# Designing a nanobody against a cupin barrel protein

The starting design was a nanobody of 119 residues, seated against strands and adjoining loops of a Cupin 2 conserved barrel domain-containing protein from Lactobacillales. Nothing here was measured: structures and binding outcomes alike were computed predictions.

The target sequence: MKLNLPELVNYHNQQIASRSLAKKLGITAQMLVYALDEGESISQESSSQVKLIEVLEGDLAVELADNTKETLSALDLLTIPAGQKHGLMALTRCKFLQLEL

The starting nanobody: QVQLQESGGGLVQAGGSLRLSCAASGSLSLNDRLGWYRQAPGKEREFVAAIQGGVLIAYRDSVKGRFTISRDNAKNTVYLQMNSLKPEDTAVYYCAARDSSSDDYPYYWGQGTQVTVSS

Folding the sequences together gives this model.
Amino acid sequence: MKLNLPELVNYHNQQIASRSLAKKLGITAQMLVYALDEGESISQESSSQVKLIEVLEGDLAVELADNTKETLSALDLLTIPAGQKHGLMALTRCKFLQLEL
Amino acid sequence: QVQLQESGGGLVQAGGSLRLSCAASGSLSLNDRLGWYRQAPGKEREFVAAIQGGVLIAYRDSVKGRFTISRDNAKNTVYLQMNSLKPEDTAVYYCAARDSSSDDYPYYWGQGTQVTVSS
Repeated sequence: MKLNLPELVNYHNQQIASRSLAKKLGITAQMLVYALDEGESISQESSSQVKLIEVLEGDLAVELADNTKETLSALDLLTIPAGQKHGLMALTRCKFLQLEL
Repeated sequence: QVQLQESGGGLVQAGGSLRLSCAASGSLSLNDRLGWYRQAPGKEREFVAAIQGGVLIAYRDSVKGRFTISRDNAKNTVYLQMNSLKPEDTAVYYCAARDSSSDDYPYYWGQGTQVTVSS
């Protein structure tokens, strides 16, 4: 199956949109595509699994432990260790892939 | 439940400055998203600036370098310092919060404060 990931979600004013792909792809890992309007954010959270974030378009800021910040642009990949708190904020309208292993 | 109260709006000449304040009450956490939005007559409400956590800050491109969002956690208050104001900045400014502790992630809105920039 071939997918164009950015086409799976659309931007909406003041909204976060997401789409889960695990069942469609027949995989057990959680896999989501997100679209965040400018300035939208996901609050600090942690996962029991390693999280991968790959930016598809736009710019995403990620807050990590100890107030460390990473800024991701298209094709950047970030791994977040299991149990580590992190927050996300769209610096521009952005789309990203999120995978939990 | 979160309640938001804006203050600091008014009339100012182009090139001037204003500082908006938003006092938040209720169950906001330091990780909740706090932000400023604005609405000019006949236009949709638009994003201005947001702050979340320790280091996450975003600005609408047209205000970047002129506006600064900040937060005083001890006072549970968010600020918007607006410098080099332009007539295009004329709008009602709304404080907004998003409570991440709720399953629905609802937005809470203040009543708004008028900012008018004369040419």

Numbering ran sequentially along each chain, with no antibody scheme. The binder's Arg33 in CDR1, Tyr37 in the framework, and Arg98 and Tyr107 in CDR3 converged on the target's Glu40, with Arg98 forming a salt bridge. In CDR2, Gln52 hydrogen-bonded to target Ser41 and the Ile42 backbone, while Val55, Leu56 and Ala58 covered a patch around target Glu63 and Met89. The framework also laid Phe47 against target Glu38 and Gly39. Each mutant was made from the best design so far, the incumbent, and compared with it.

1. Introduced into this binder, Arg33 to Gln was a large setback for predicted binding. The arginine had hydrogen-bonded to the backbone of target Gly39 and rested against Glu40. The mutant could not be placed with confidence, so its contacts were unknown, but a shorter, neutral side chain plausibly suited this acidic spot less well.

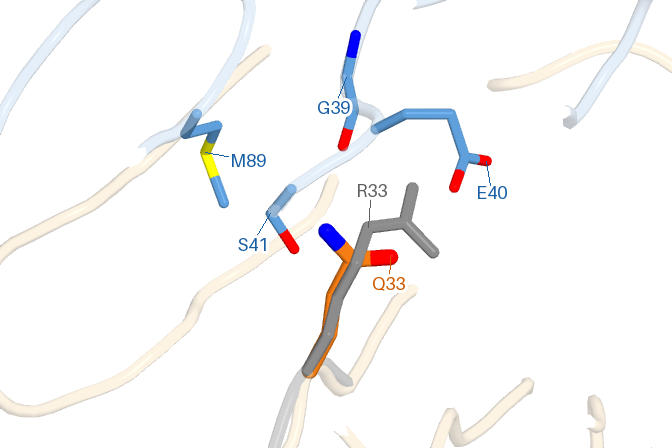
Arg33 to Gln, overlaid on the earlier pose, with the old side chain gray, the new one orange, and target Gly39, Glu40, Ser41 and Met89 blue. Each close-up shows one of several predicted models, with close polar atoms joined by dashes; the description keeps to bonds found in a majority of the models.

2. With Arg33 to Lys, Val55 to Gly and Arg98 to Ala, predicted affinity came out far behind the incumbent's. Both arginines at target Glu40 were replaced, and CDR2 lost the side chain lying against target Glu63, Asn67 and Lys69. No reliable pose emerged, and the three effects could not be separated.

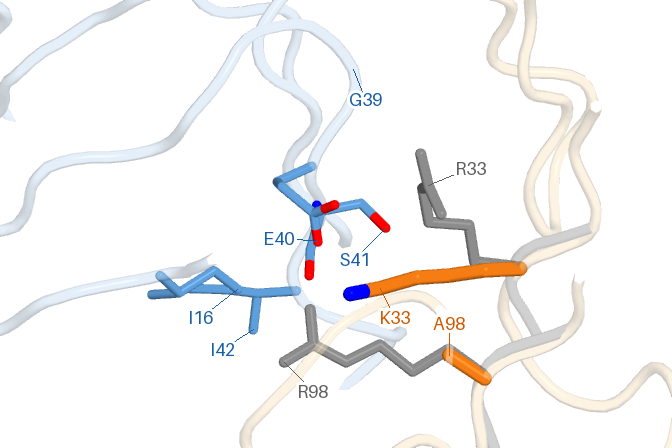
Arg33 to Lys and Arg98 to Ala, overlaid on the earlier pose, with target Gly39, Glu40 and Ser41.

3. For Leu34 to Met, the computed verdict was a roughly equivalent binder. Neither side chain at this CDR1 position kept contact with the target, which fitted a quiet exchange of similar hydrophobic residues. The incumbent stayed.

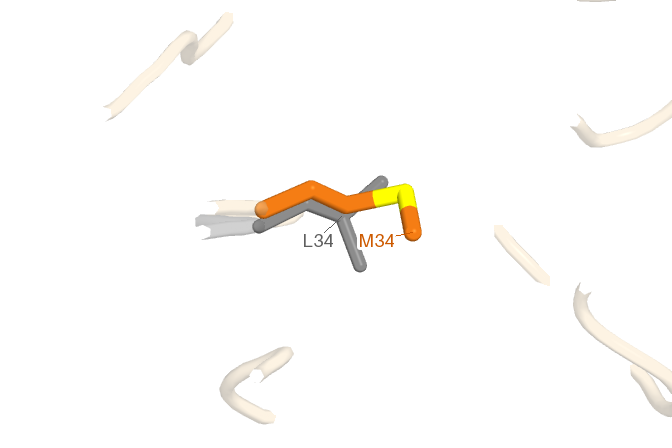
Leu34 to Met, with no target residue near enough to draw.

4. With Gly53 to Arg, Val55 to Asp and Ala58 to Phe, the modelled interaction lost much of its strength. In CDR2, Gly53 had grazed target Glu63, Val55 had leaned on it, and Ala58 had sat against target Met89 and Leu91. Added bulk may have crowded the surface, or the aspartate may have repelled Glu63, but there was no dependable pose to check.

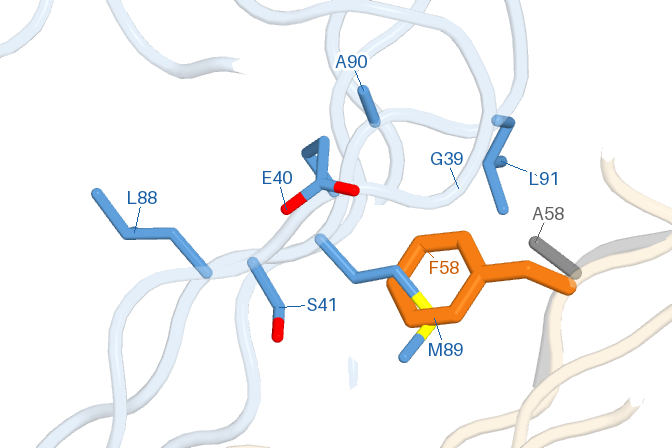
Ala58 to Phe, overlaid on the earlier pose, with target Gly39, Met89 and Leu91.

5. Leu28 to Ile, Leu30 to Ile and Ile57 to Thr were together favorable for predicted binding, and this mutant became the incumbent. The two CDR1 positions had no lasting target contact before or after, and Thr57 in CDR2 only brushed target Met89 and Leu91, as isoleucine had. Binder Leu56 lost touch with target Gly87. The contacts did not explain the gain.

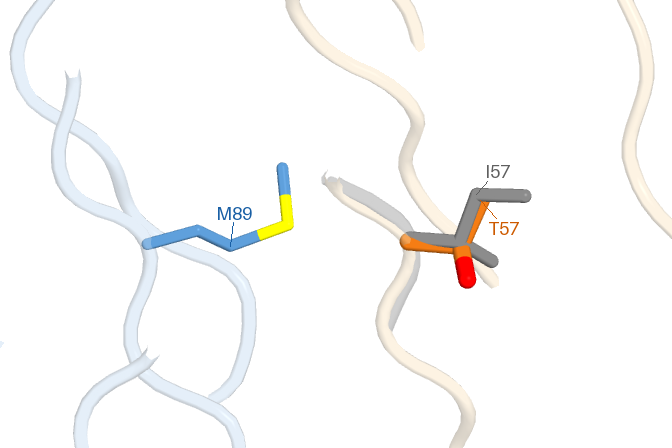
Ile57 to Thr, with target Met89.

6. Ser100 to Tyr was a neutral change for predicted binding and was not kept. This CDR3 serine by now only skimmed target Ser43. Tyrosine lay along target Ser41, Ile42 and Ser43 and hydrogen-bonded to Ser41, while binder Tyr107 reached target Gln14. A busier interface was not automatically a better one.

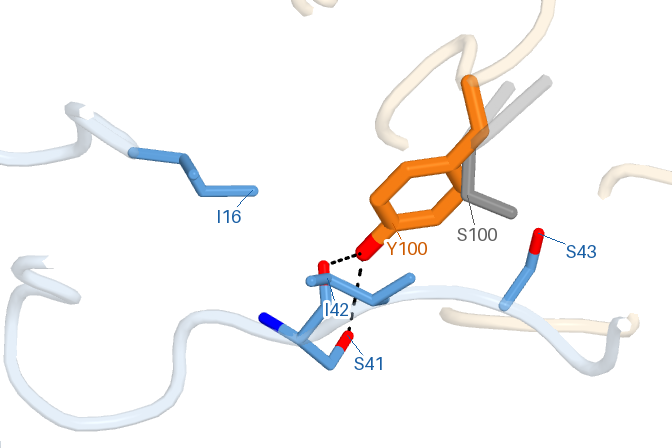
Ser100 to Tyr, with target Ile16, Ser41, Ile42 and Ser43.

7. The predicted affinity of the Asp104 to Tyr mutant came out ahead, making it the incumbent. The CDR3 aspartate had made no stable contact, whereas tyrosine packed against target Ile16 and hydrogen-bonded to Ser18. A ring tipped with a hydroxyl probably suited those hydrophobic and polar neighbours. In CDR2, Gln52 traded its bond to target Ile42 for one to Ser43, the Val55 backbone bonded to target Glu63, and Leu56 regained target Gly87.

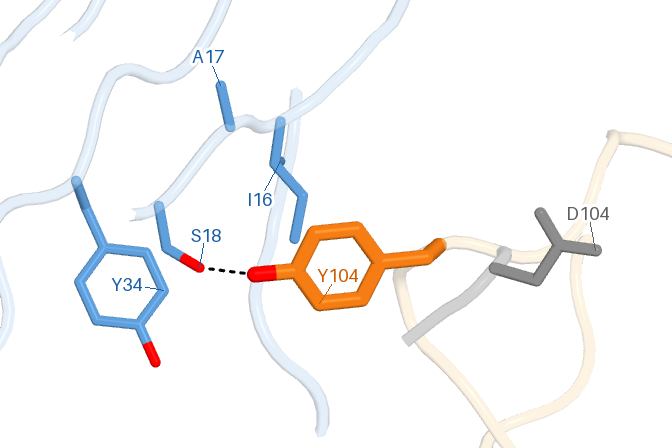
Asp104 to Tyr, with target Ile16, Ala17, Ser18 and Tyr34.

8. For Ser100 to Leu, Asp103 to Gly and Tyr104 to Gly, the prediction was a severely impaired binder. Ser100 had made little contact, but Asp103 had packed against target Ile42 and hydrogen-bonded to Ser43, and Tyr104 had engaged target Ile16 and Ser18. The glycines removed those side chains and may have loosened CDR3. No trustworthy pose was found.

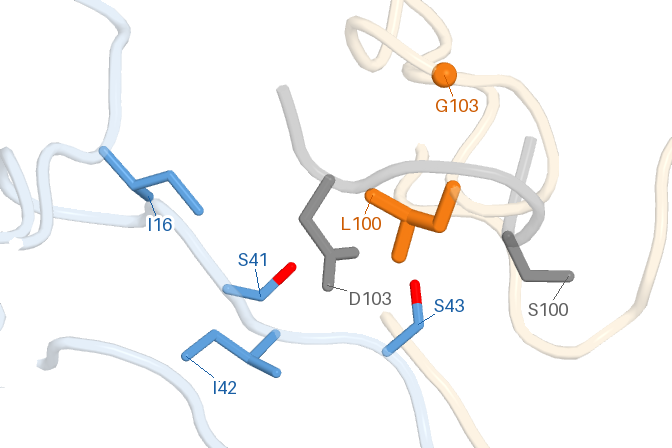
Asp103 to Gly and Ser100 to Leu, overlaid on the earlier pose, with target Ile16, Ile42 and Ser43.

9. With Leu34 to Met, Asp99 to Leu and Asp103 to Gly, the modelled interaction gained strength, and all three were carried forward. None of the new residues steadily touched the target, and Asp103's contacts vanished. Binder Asn31 gained a hydrogen bond to target Gln44, Gln52 switched back to target Ile42, and Val55 and Tyr104 lost their bonds to target Glu63 and Ser18. Shedding negative charge near an acidic site may have helped. Evidently, Gly103 could be tolerated.

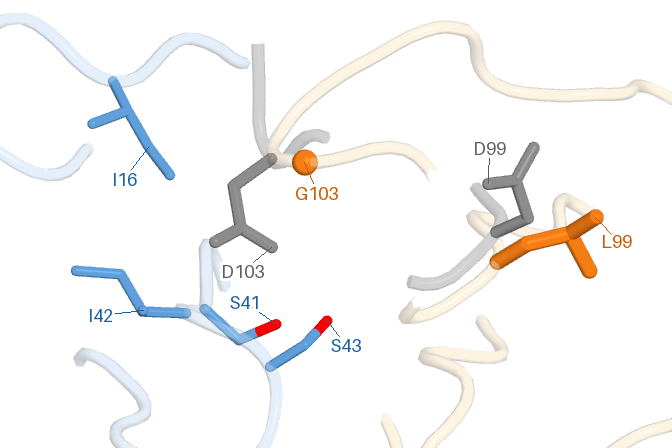
Asp103 to Gly and Asp99 to Leu, with target Ile16, Ser41, Ile42 and Ser43.

10. Arg98 to Asp was strongly unfavorable for predicted binding. In the incumbent, this CDR3 arginine hydrogen-bonded to target Ser41 and Ser43. Aspartate gave up those bonds and put a negative charge beside target Glu40, so repulsion probably compounded the loss. Binder Asn31 also exchanged its bond to target Gln44 for one from its backbone to Ser43.

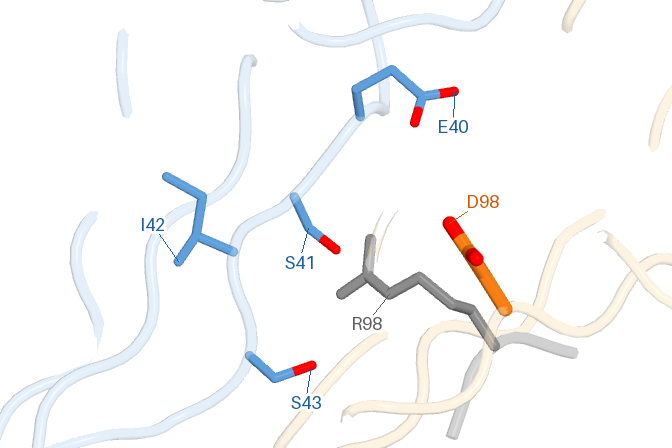
Arg98 to Asp, with target Glu40, Ser41, Ile42 and Ser43.

11. Introduced into the incumbent, Ser100 to Ala left predicted binding about the same and was not adopted. Alanine, like serine, only grazed target Ser43. Since tyrosine had also been neutral, this position seemed to ask little of its side chain.

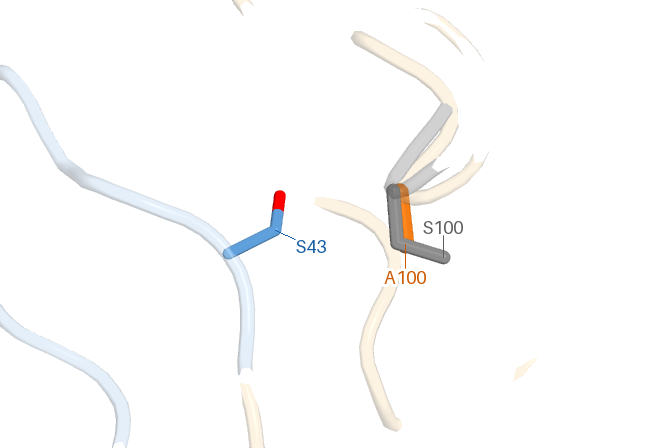
Ser100 to Ala, with target Ser43.

12. With Asn31 to Asp, Arg33 to Lys and Arg98 to Gly, computed affinity came out behind. Asp31 lost the hydrogen bond to target Gln44 but formed a salt bridge with target Lys85. Lys33 kept the bond to target Gly39 and paired with Glu40. Gly98, however, left target Ser41 and Ser43 without the arginine's bonds, a loss that may have outweighed the new charge pairs.

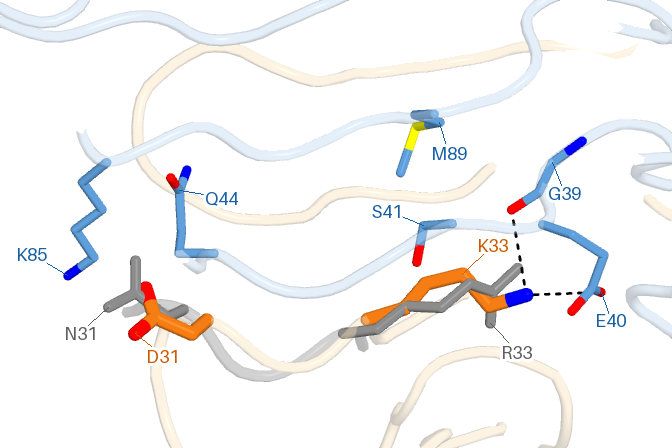
Arg33 to Lys and Asn31 to Asp, with target Gly39, Glu40, Gln44 and Lys85.

13. For Asn31 to Gln, Ser101 to Thr and Pro106 to Glu, the computed verdict was an improved binder, and it became the incumbent. Gln31 still lay against target Gln44, without the hydrogen bond, and neither CDR3 position engaged the target before or after. Elsewhere, binder Tyr105 settled against target Ser43 and bonded to its backbone, Val55 regained its bond to target Glu63, and Tyr107 lost its bond to target Glu40. The benefit may have come indirectly, from a rearranged CDR3.

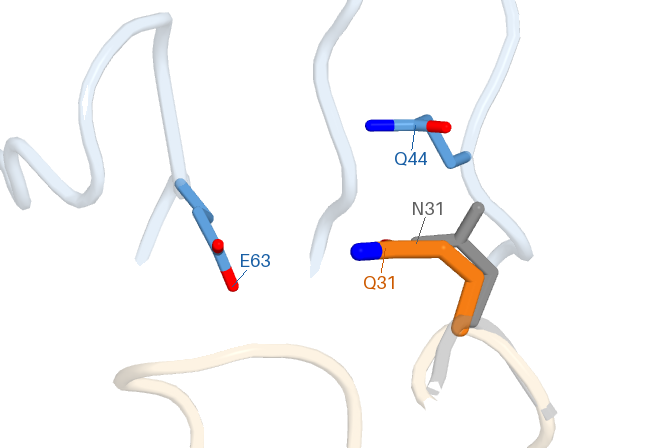
Asn31 to Gln, with target Gln44 and Glu63.

14. With Arg33 to Lys, Arg98 to Asp and Thr101 to Leu, the predicted interaction weakened sharply. Lys33 preserved the bonds to target Gly39 and Glu40, and Leu101 just reached target Ser43, which binder Tyr105 released. Asp98 again faced the like charge of target Glu40. It was the likeliest cause, given its effect alone in mutant 10.

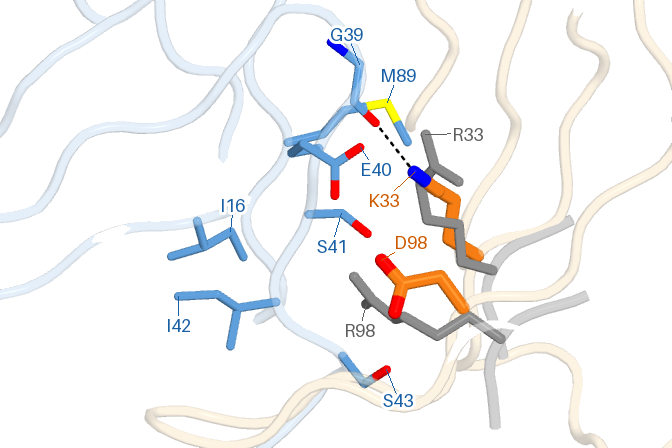
Arg33 to Lys and Arg98 to Asp, with target Gly39, Glu40, Ser41 and Ser43.

15. Tyr59 to Asp was highly unfavorable for modelled binding. This CDR2 tyrosine had only glancing contact with target Glu38 and Leu91, so lost contacts hardly explained the result, and the mutant's placement was uncertain. The ring may have supported the nanobody's own structure, or the aspartate may have been repelled by target Glu38.

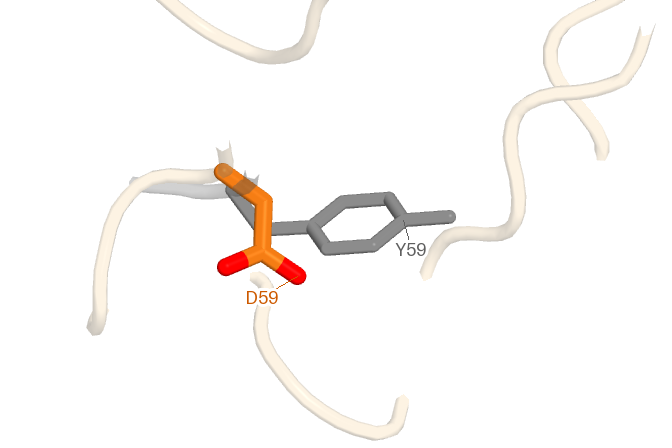
Tyr59 to Asp, overlaid on the earlier pose, with no target residue near enough to draw.

16. Together, Arg33 to Pro, Gly53 to Arg and Thr57 to Val were a major setback for predicted binding. Proline could not supply Arg33's hydrogen bond to target Gly39 or its salt bridge with Glu40. The two CDR2 residues had touched the target only lightly, though replacing glycine could have strained that loop. Without a convincing pose, the cause stayed open.

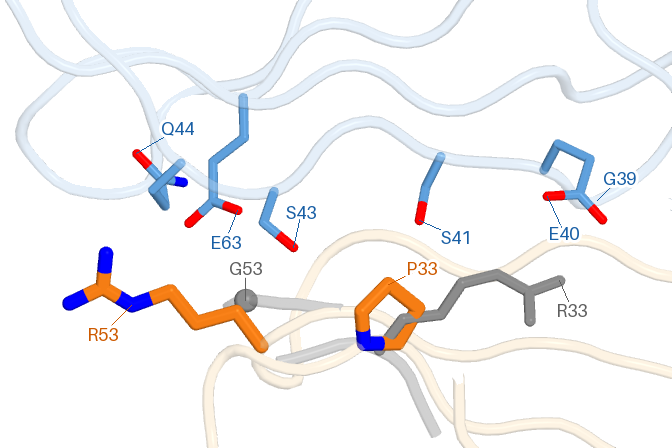
Arg33 to Pro and Gly53 to Arg, with target Gly39, Glu40 and Glu63.

17. With Gln52 to Asn, Leu56 to Tyr and Arg98 to Thr, expected affinity fell far behind the incumbent's. Gln52 and Arg98 had both bonded to target Ser41, and Leu56 had nestled across target Ala61 to Glu63 and Gly87 to Met89. The shorter polar residues may have lacked reach, and tyrosine may have been too large, but the mutant could not be positioned reliably.

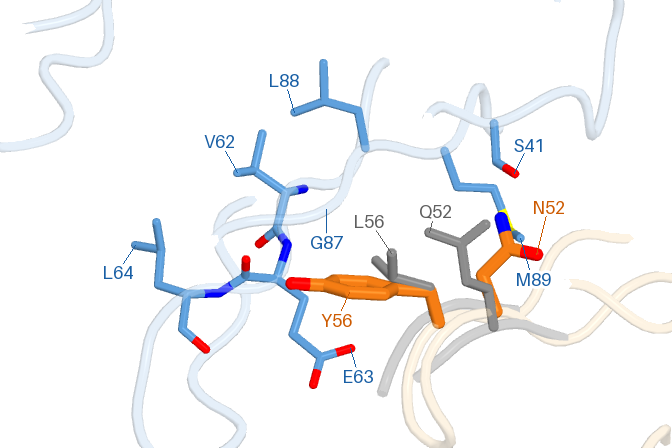
Leu56 to Tyr and Gln52 to Asn, overlaid on the earlier pose, with target Ser41, Glu63 and Met89.

18. For Arg33 to Ser, Val55 to Leu and Ala58 to Val, the predicted verdict was a greatly impaired binder. Serine removed the charge paired with target Glu40. The other substitutions enlarged side chains already seated against the target, Val55 at Glu63, Asn67 and Lys69, and Ala58 at Met89 and Leu91. Lost attraction or crowding could have been responsible; no firm pose distinguished them.

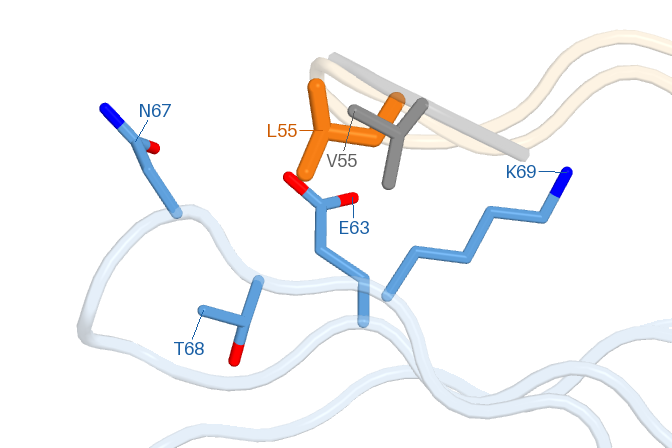
Val55 to Leu, with target Glu63, Asn67, Thr68 and Lys69.

The best design overall was mutant 13, with a confidently modelled interface and predicted binding far better than the start's. It had accumulated the substitutions of mutants 5, 7, 9 and 13, leaving it with Ile28, Ile30, Gln31, Met34, Thr57, Leu99, Thr101, Gly103, Tyr104 and Glu106.

Its sequence: QVQLQESGGGLVQAGGSLRLSCAASGSISIQDRMGWYRQAPGKEREFVAAIQGGVLTAYRDSVKGRFTISRDNAKNTVYLQMNSLKPEDTAVYYCAARLSTSGYYEYYWGQGTQVTVSS

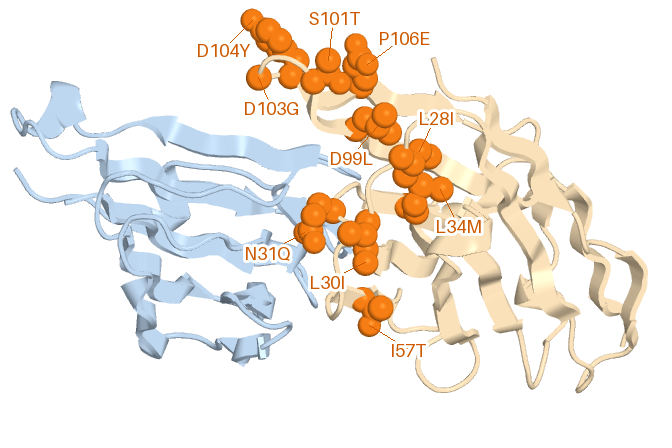
The whole final complex, with the target pale blue, the binder pale orange, and side chains that differ from the start as orange spheres.

So what did this target want? The predictions favored long, positively charged hydrogen-bond donors facing its strand around Glu40: binder Arg33 for target Gly39 and Glu40, and binder Arg98 for target Ser41 and Ser43. Single substitutions supported both. Lysine could make similar contacts at position 33, but was never tested alone.

The favored CDR2 kept polar Gln52 at target Ser41 and Ile42, backbone bonds from Gly54 and Val55 to target Glu63, and modestly sized hydrophobic residues at 55, 56 and 58, although substitutions there came only in combinations. Around this core, binder Phe47 covered target Glu38 and Gly39, Tyr37 and Arg45 met target Gln14, Gln31 met target Gln44, and Tyr105 met target Ser43. Tyrosine was preferred to aspartate at binder position 104, even though it was not among the final steady contacts, and position 100 accepted small and aromatic residues alike.

The predictions argued against aspartate at binder positions 98 and 59, against neutral replacements for Arg33 and, less certainly, against extra bulk in CDR2. They did not reject acidic residues everywhere, since Glu106 was carried along out of contact. Every predicted gain left the two arginines and the main CDR2 contact residues in place and changed the residues around them.